Q: Which surface of the target, a Clp protease N-terminal domain-containing protein from Nocardiopsaceae, does this 87-residue minibinder cover?

Target: MAPEMVHEDELLPLTPRCASIIRAAERISRSNGSEFIGAEHLFIAILKDEYSIPSQVSRRENGEGGTERLIAALLEFIGTDEYRGIVDESLLRGLENDSE

Starting binder: MRRLRRARRRARRSFRALLRIMRSVGFSERTAEIFEDAFEDALDLFDRAARRSGSPEETFRLLLSNAPDDAFEFFVLAFPDLRIPIS

Predicted complex (target, then binder):
């Protein structure tokens, strides 16, 4: 059993909006080839929601397409060897620290 | 306690990476300031919930149950080690 997993039954009940965001994040995670939904997938899903505060601020302050530029950069970053190394190190570090 | 302090440190590191990415695509310093203020508010919510829960997982559940939907949008950044299994 992996530490720090949050099972879906621990999140119920959810508001319809939160449930929609989690479903969108699942699609992003599957496209990235991941076995889990992480904070990165959730935040990208939030940015894709036209009505979210992060999406509106990004578009308002940075011009048309601002939100889309940030989404594209985040998707690119989470697909890199650098990011995969950070995620793997964080998981291993968490397991090590728990055993101490 | 130790897990929660580590989670908070990782959240700040992860947020700094987000700021770097925002700057790399030309986002304004005003946008960075707005996101940083919201993130600090989310960390305050994290700290309050963590005192009651004792674990990052329970802290996330507590915030999801009790925080306004707008706060949800930023407090996910306080949980870089969060994993929800895909069924």
């Amino acid at each position: 059993m992996a530490p720090e997993m949050v099972h879906e039954d621990e999140l119920l009940p959810l508001t319809p909006r939160c449930a929609s965001i989690i479903r969108a994040a699942e699609r992003i995670s599957r496209s990235n080839g991941s076995e889990f939904i992480g904070a990165e997938h959730l935040f990208i899903a939030i940015l894709k929601d036209e009505y979210s505060i992060p999406s509106q601020v990004s578009r308002r302050e940075n011009g048309e397409g601002g939100t889309e530029r940030l989404i594209a950069a985040l998707l690119e970053f989470i697909g890199t060897d650098e990011y995969r190394g950070i995620v793997d190190e964080s998981l291993l570090r968490g397991l090590e620290n728990d055993s101490e | 306690m130790r897990r929660l302090r580590r989670a908070r440190r990782r959240a700040r590191r992860s947020f700094r990476a987000l700021l770097r990415i925002m700057r790399s695509v030309g986002f304004s310093e005003r946008t960075a300031e707005i996101f940083e203020d919201a993130f600090e508010d989310a960390l305050d919510l994290f700290d309050r919930a963590a005192r009651r829960s004792g674990s990052p997982e329970e802290t996330f559940r507590l915030l999801l149950s009790n925080a306004p939907d707008d706060a949800f949008e930023f407090f996910v950044l306080a949980f870089p080690d969060l994993r929800i299994p895909i069924s």

A: It covers a largely hydrophobic helical surface, including target Phe43, Pro54, Leu70 and Leu74, and reaches the strand around target Ile37. All structures and binding outcomes here come from computational prediction rather than experiment.

Q: Could p.Phe35Tyr with p.Pro56Leu tighten the binder's hold?

A: No, the predicted hold is far looser. Binder Tyr35 hydrogen-bonds to the target's Pro54 backbone but loses target Phe43, and the binder shifts. Position 56 has no stable target contact either way.

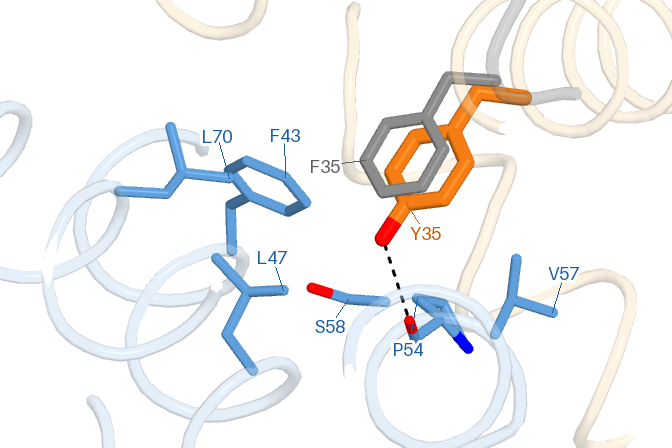
Binder p.Phe35Tyr, old side chain gray and new orange, with target Phe43, Pro54 and Val57 in blue. These views use one predicted model apiece and draw its polar contacts as dashes; the description keeps to bonds found in a majority of the models.

Q: Does the p.Phe27Leu, p.Val76Arg, p.Phe79Leu mutant lose affinity?

A: Yes, predicted affinity falls sharply, and the binder cannot be placed reliably. Binder Val76 rests against target Leu42 and Ile46, where burying a charge is probably costly, though no replacement is isolated.

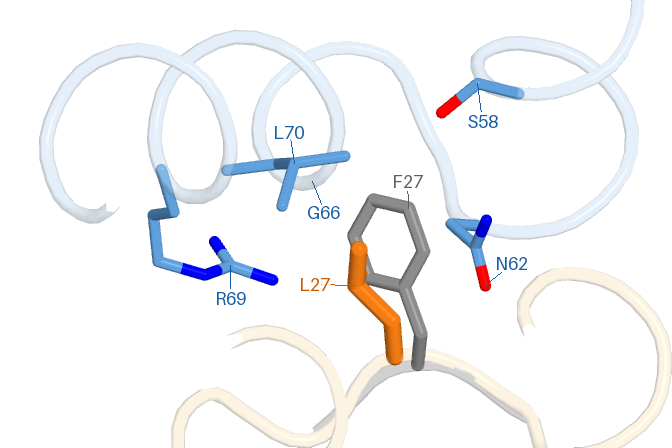
Binder p.Phe27Leu with target Asn62, Gly66 and Leu70.

Q: True or false: relative to the parent sequence, p.Phe35Tyr alone favors binding.

A: False; predicted binding is about the same. Tyrosine keeps target Phe43 while bonding to the Pro54 backbone. This implicates p.Pro56Leu in the earlier loss, at least alongside tyrosine.

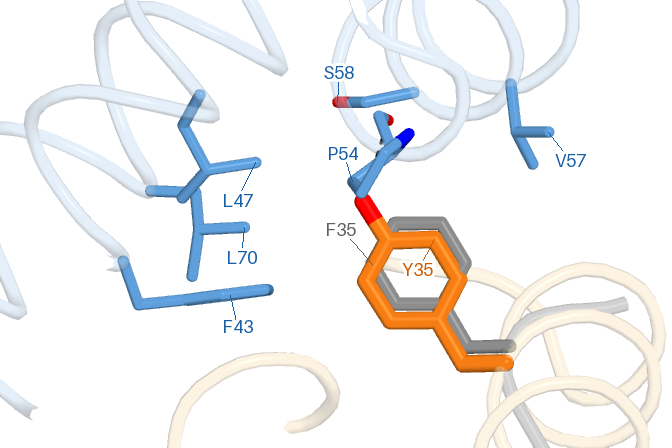
Binder p.Phe35Tyr with target Phe43, Pro54 and Val57.

Q: Could p.Val25Ala give a tighter hold?

A: No, the modelled hold is much looser, with no dependable arrangement. Binder Val25 bonds to target Arg69 through its backbone, which alanine shares, so that contact does not explain the loss.

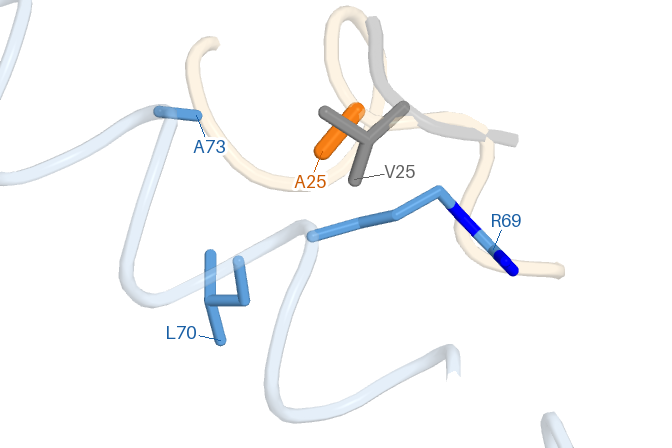
Binder p.Val25Ala with target Arg69, Leu70 and Ala73.

Q: Does p.Phe60His cost affinity?

A: Yes, the predicted loss is large. Binder position 60 trades target Leu11 for Val6, and neighboring helix contacts disappear. The more polar histidine probably suits this hydrophobic patch poorly.

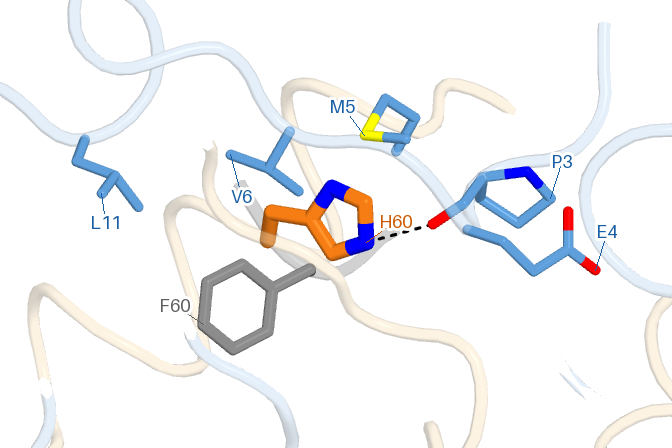
Binder p.Phe60His with target Val6 and Leu11.

Q: True or false: combining p.Arg3Ser, p.Ile21Leu and p.Glu57Ser favors binding.

A: False; it is predicted to disfavor binding. Binder Leu21 gains target Leu70 but gives up Ala73 and Phe77, Ser57 loses target Glu4, and position 3 stays peripheral. Leucine's different branching may fit less well, but the effects cannot be separated.

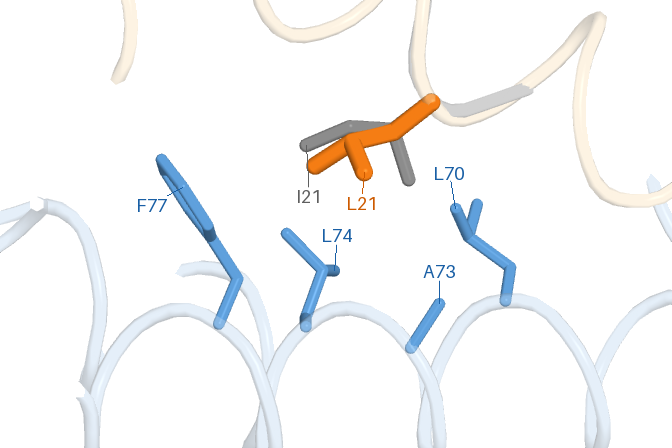
Binder p.Ile21Leu with target Leu70, Ala73, Leu74 and Phe77.

Q: Could p.Arg6Lys, p.Phe27Leu and p.Leu64Met tighten the hold?

A: No, the computed hold stays similar. Binder Lys6 only grazes target Asn97, Leu27 loses target Ser58, and Met64 loses target Leu11. The latter two still meet target Leu70 and Leu14 respectively, which may suffice.

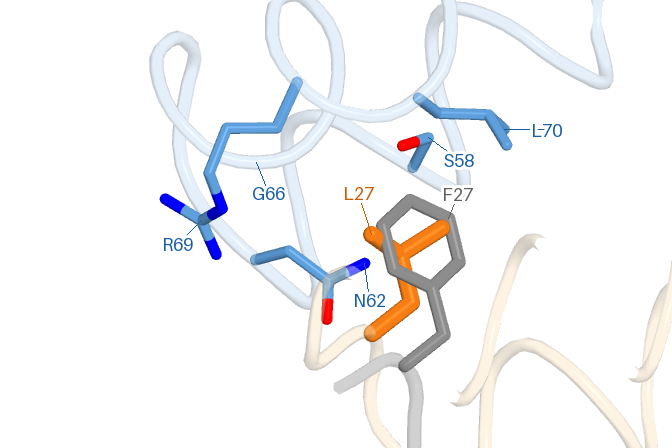
Binder p.Phe27Leu with target Ser58, Asn62 and Leu70.

Q: Does the p.Ser28Leu, p.Leu64Tyr mutant lose affinity?

A: Yes, heavily in the prediction, which leaves its placement uncertain. In the parent sequence, Ser28's backbone bonds to target Asn62, and Leu64 meets target Leu11 and Leu14. A disturbed loop or a crowded tyrosine could be responsible.

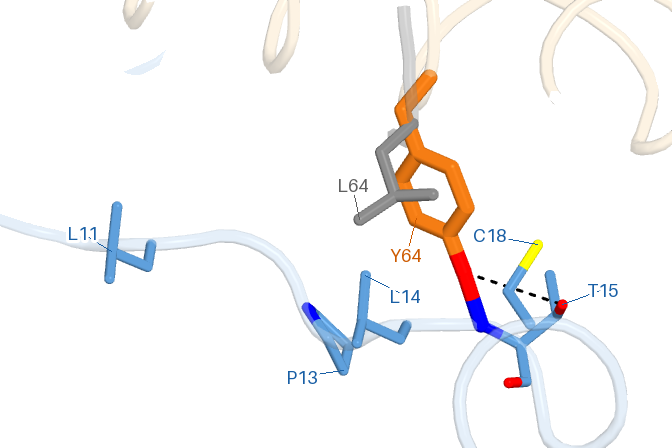
Binder p.Leu64Tyr with target Leu11 and Leu14.

Q: True or false: p.Arg3Gln favors binding.

A: False; expected binding hardly changes. Binder Arg3 only brushes target Glu4 and glutamine finds no lasting partner, suggesting little is at stake here.

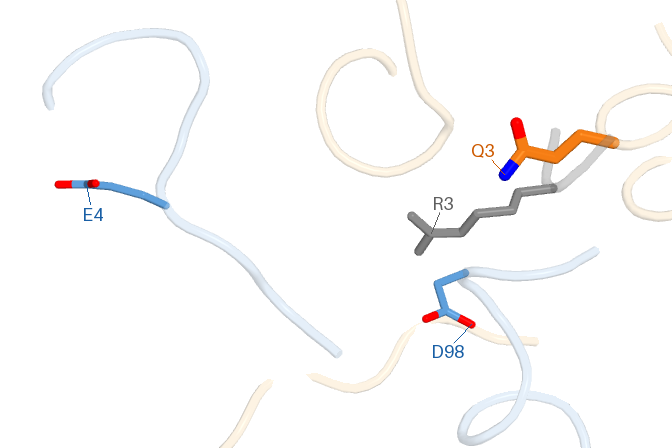
Binder p.Arg3Gln with target Glu4 and Asp98.

Q: Could p.Ala32Tyr, p.Glu57Arg and p.Asp81Phe strengthen the hold?

A: No, the predicted hold is similar. Binder Arg57 forms a salt bridge with target Glu10, Phe81 removes a negative charge beside target Glu4, and Tyr32 makes no stable contact. These seemingly helpful changes leave the result unexplained.

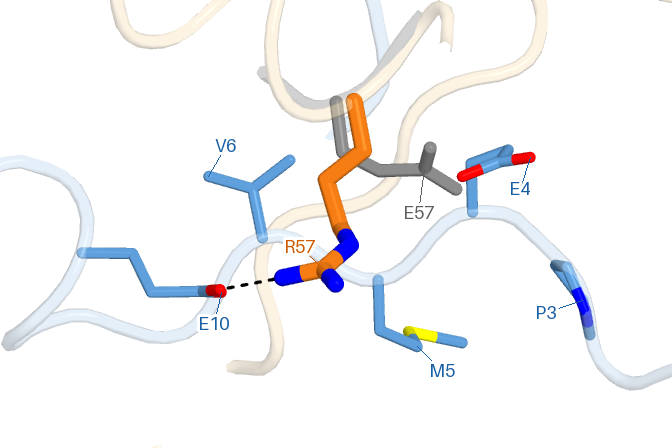
Binder p.Glu57Arg with target Glu4 and Glu10.

Q: Does the p.Arg2Ala, p.Arg3Asn, p.Arg83Phe mutant lose affinity?

A: Yes, computed affinity drops steeply, without a trustworthy complex. Binder Arg2 and Arg3 scarcely engage, whereas Arg83 lies against target Met5 and Phe36 and pairs backbones with Val6. Its replacement is the likeliest cause, though unproven.

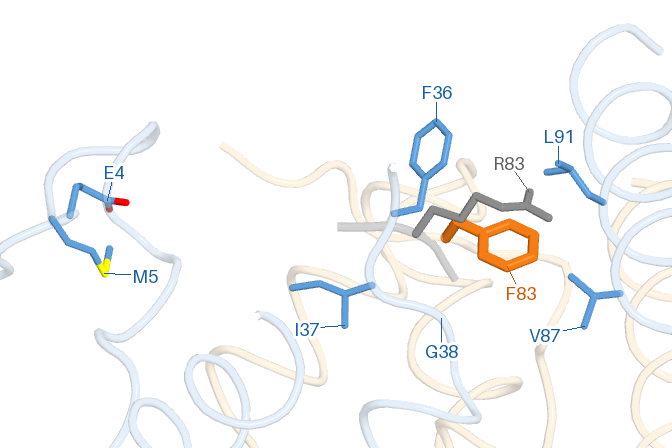
Binder p.Arg83Phe with target Met5 and Phe36.

Q: True or false: p.Ala17Ile, p.Phe35Tyr and p.Glu57Arg together favor binding.

A: True, as predicted, and this becomes the parent sequence. Binder Ile17 reaches target Phe77 and Ile86, where alanine has no stable contact. Binder Tyr35 bonds to target Ser58 and the Pro54 backbone, while Arg57 only skims the target. Binder Arg13 and Arg20 gain salt bridges to target Glu89 and Glu82. Ile17's added hydrophobic surface plausibly helps, but is not tested alone.

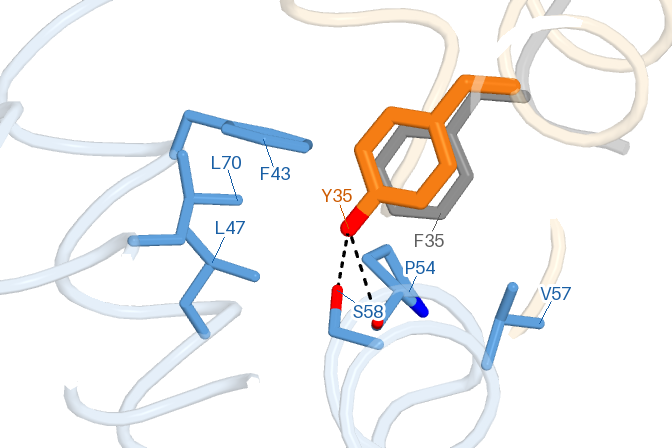
Binder p.Phe35Tyr with target Phe43, Pro54 and Ser58.

Q: Could p.Arg3Ile, p.Leu18Asp and p.Arg61Asn tighten the hold?

A: No, the modelled hold loosens. Binder Asp18 puts a charge near target Leu74, probably an unfavorable setting. Binder Asn61 keeps a bond to target Glu10's backbone but loses the packing there, and Ile3 has no lasting partner.

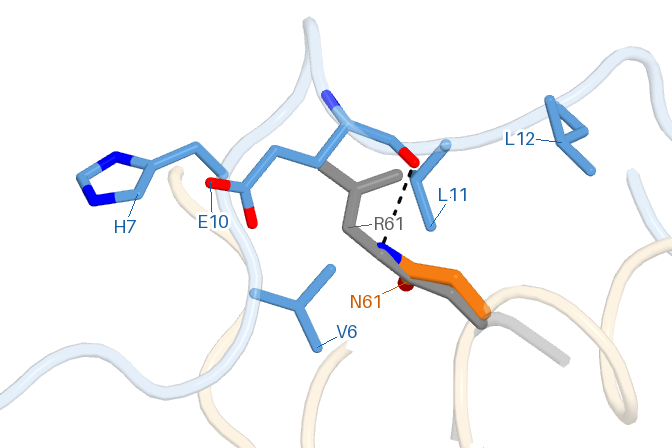
Binder p.Arg61Asn with target Glu10 and Leu11.

Q: Does the p.Phe72Leu mutant lose affinity?

A: No, it gains predicted affinity and becomes the parent sequence. Leucine keeps target Cys18 but loses target Ile21. A smaller side chain may settle more easily, though the contacts alone do not explain the gain.

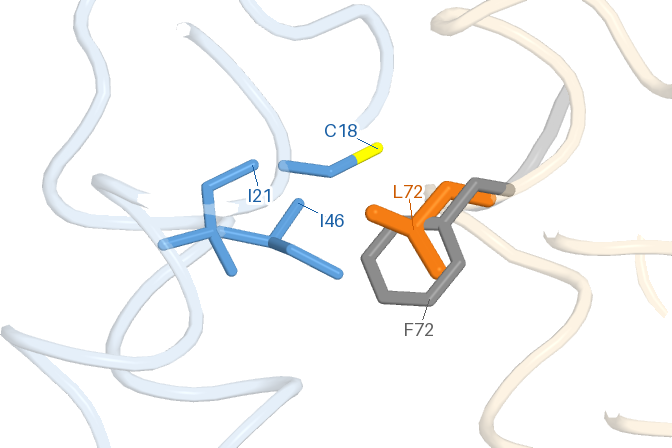
Binder p.Phe72Leu with target Cys18, Ile21 and Ile46.

Q: True or false: p.Phe60Pro favors binding.

A: False; predicted binding weakens. Contact with target Leu11 disappears, as with histidine, and proline may also distort the binder's helix.

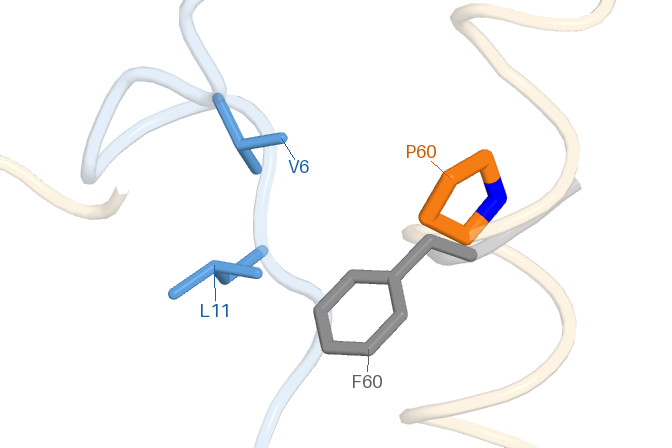
Binder p.Phe60Pro with target Val6 and Leu11.

Q: Could p.Tyr35Leu give a tighter hold?

A: No, the expected hold is far looser, with no reliable placement. Phenylalanine and tyrosine can both span target Phe43, Pro54 and Val57, suggesting this patch needs a broad aromatic ring.

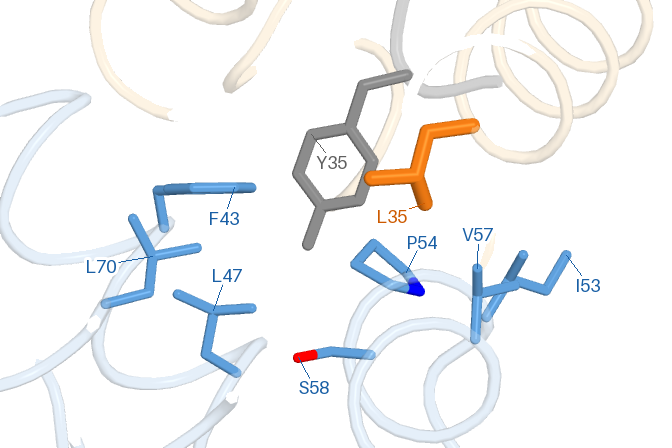
Binder p.Tyr35Leu with target Phe43, Pro54 and Val57.

Q: Does p.Phe74Trp with p.Phe79Met reduce affinity?

A: No, computed affinity rises, and both join the parent sequence. Binder Trp74 keeps target Ile53 and Pro54 but leaves Phe43, which binder Leu18 now engages. Binder Met79 reaches target Glu4, whereas phenylalanine only grazes target Ala39. Improved packing may outweigh Tyr35's lost bond to target Ser58; neither replacement earns sole credit.

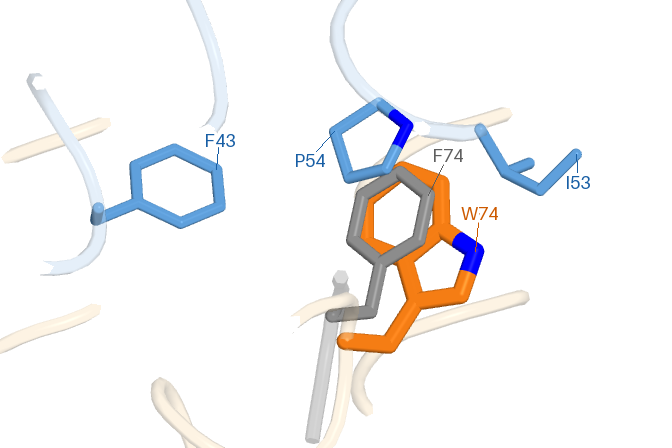
Binder p.Phe74Trp with target Phe43, Ile53 and Pro54.

Q: True or false: p.Leu18Met with p.Tyr35Leu favors binding.

A: False; predicted binding is far weaker and the arrangement uncertain. Both original binder residues touch target Phe43. Losing the ring is probably enough, given p.Tyr35Leu alone, so methionine's effect is unknown.

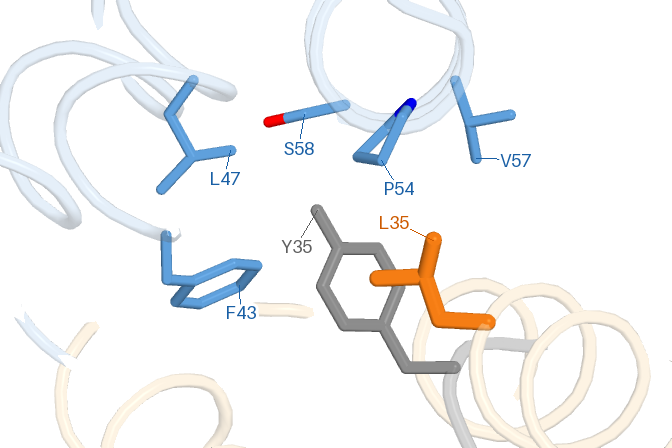
Binder p.Tyr35Leu with target Phe43, Pro54 and Val57.

Q: Which design is best overall?

A: The one carrying p.Ala17Ile, p.Phe35Tyr, p.Glu57Arg, p.Phe72Leu, p.Phe74Trp and p.Phe79Met. It is predicted to bind far better than the start, with a confidently modelled interface.

Final binder: MRRLRRARRRARRSFRILLRIMRSVGFSERTAEIYEDAFEDALDLFDRAARRSGSPRETFRLLLSNAPDDALEWFVLAMPDLRIPIS

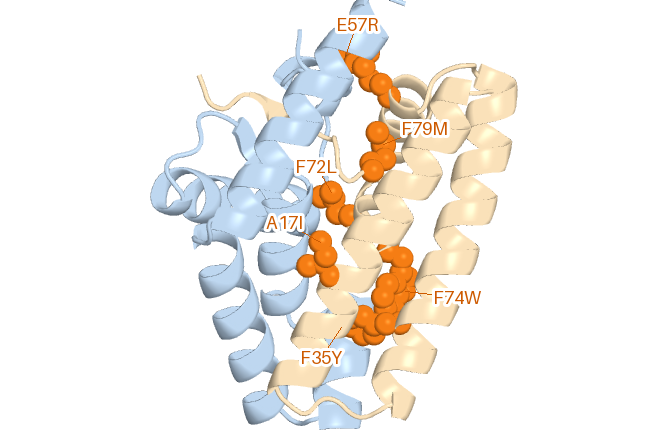
The final complex, target pale blue and binder pale orange, with side chains that differ from the start as orange spheres.

Q: What does this target want from a binder?

A: The predictions favor hydrophobic side chains at binder positions 17, 18, 21 and 25, facing the target helix bearing Leu70, Leu74 and Phe77, with arginines nearby for target Glu82 and Glu89. They favor an aromatic ring at binder 35 and phenylalanine at 60. Leucine suits 72, and tryptophan at 74 works alongside methionine at 79. The best design also keeps binder Val76 in its hydrophobic patch and the backbone pairing of binder Arg83, Ile84 and Ile86.

They argue against binder alanine at 25, leucine at 35, and histidine or proline at 60. Less certainly, because those replacements come in groups, they disfavor charges at 18 or 76 and the loss of Pro56 or Arg83.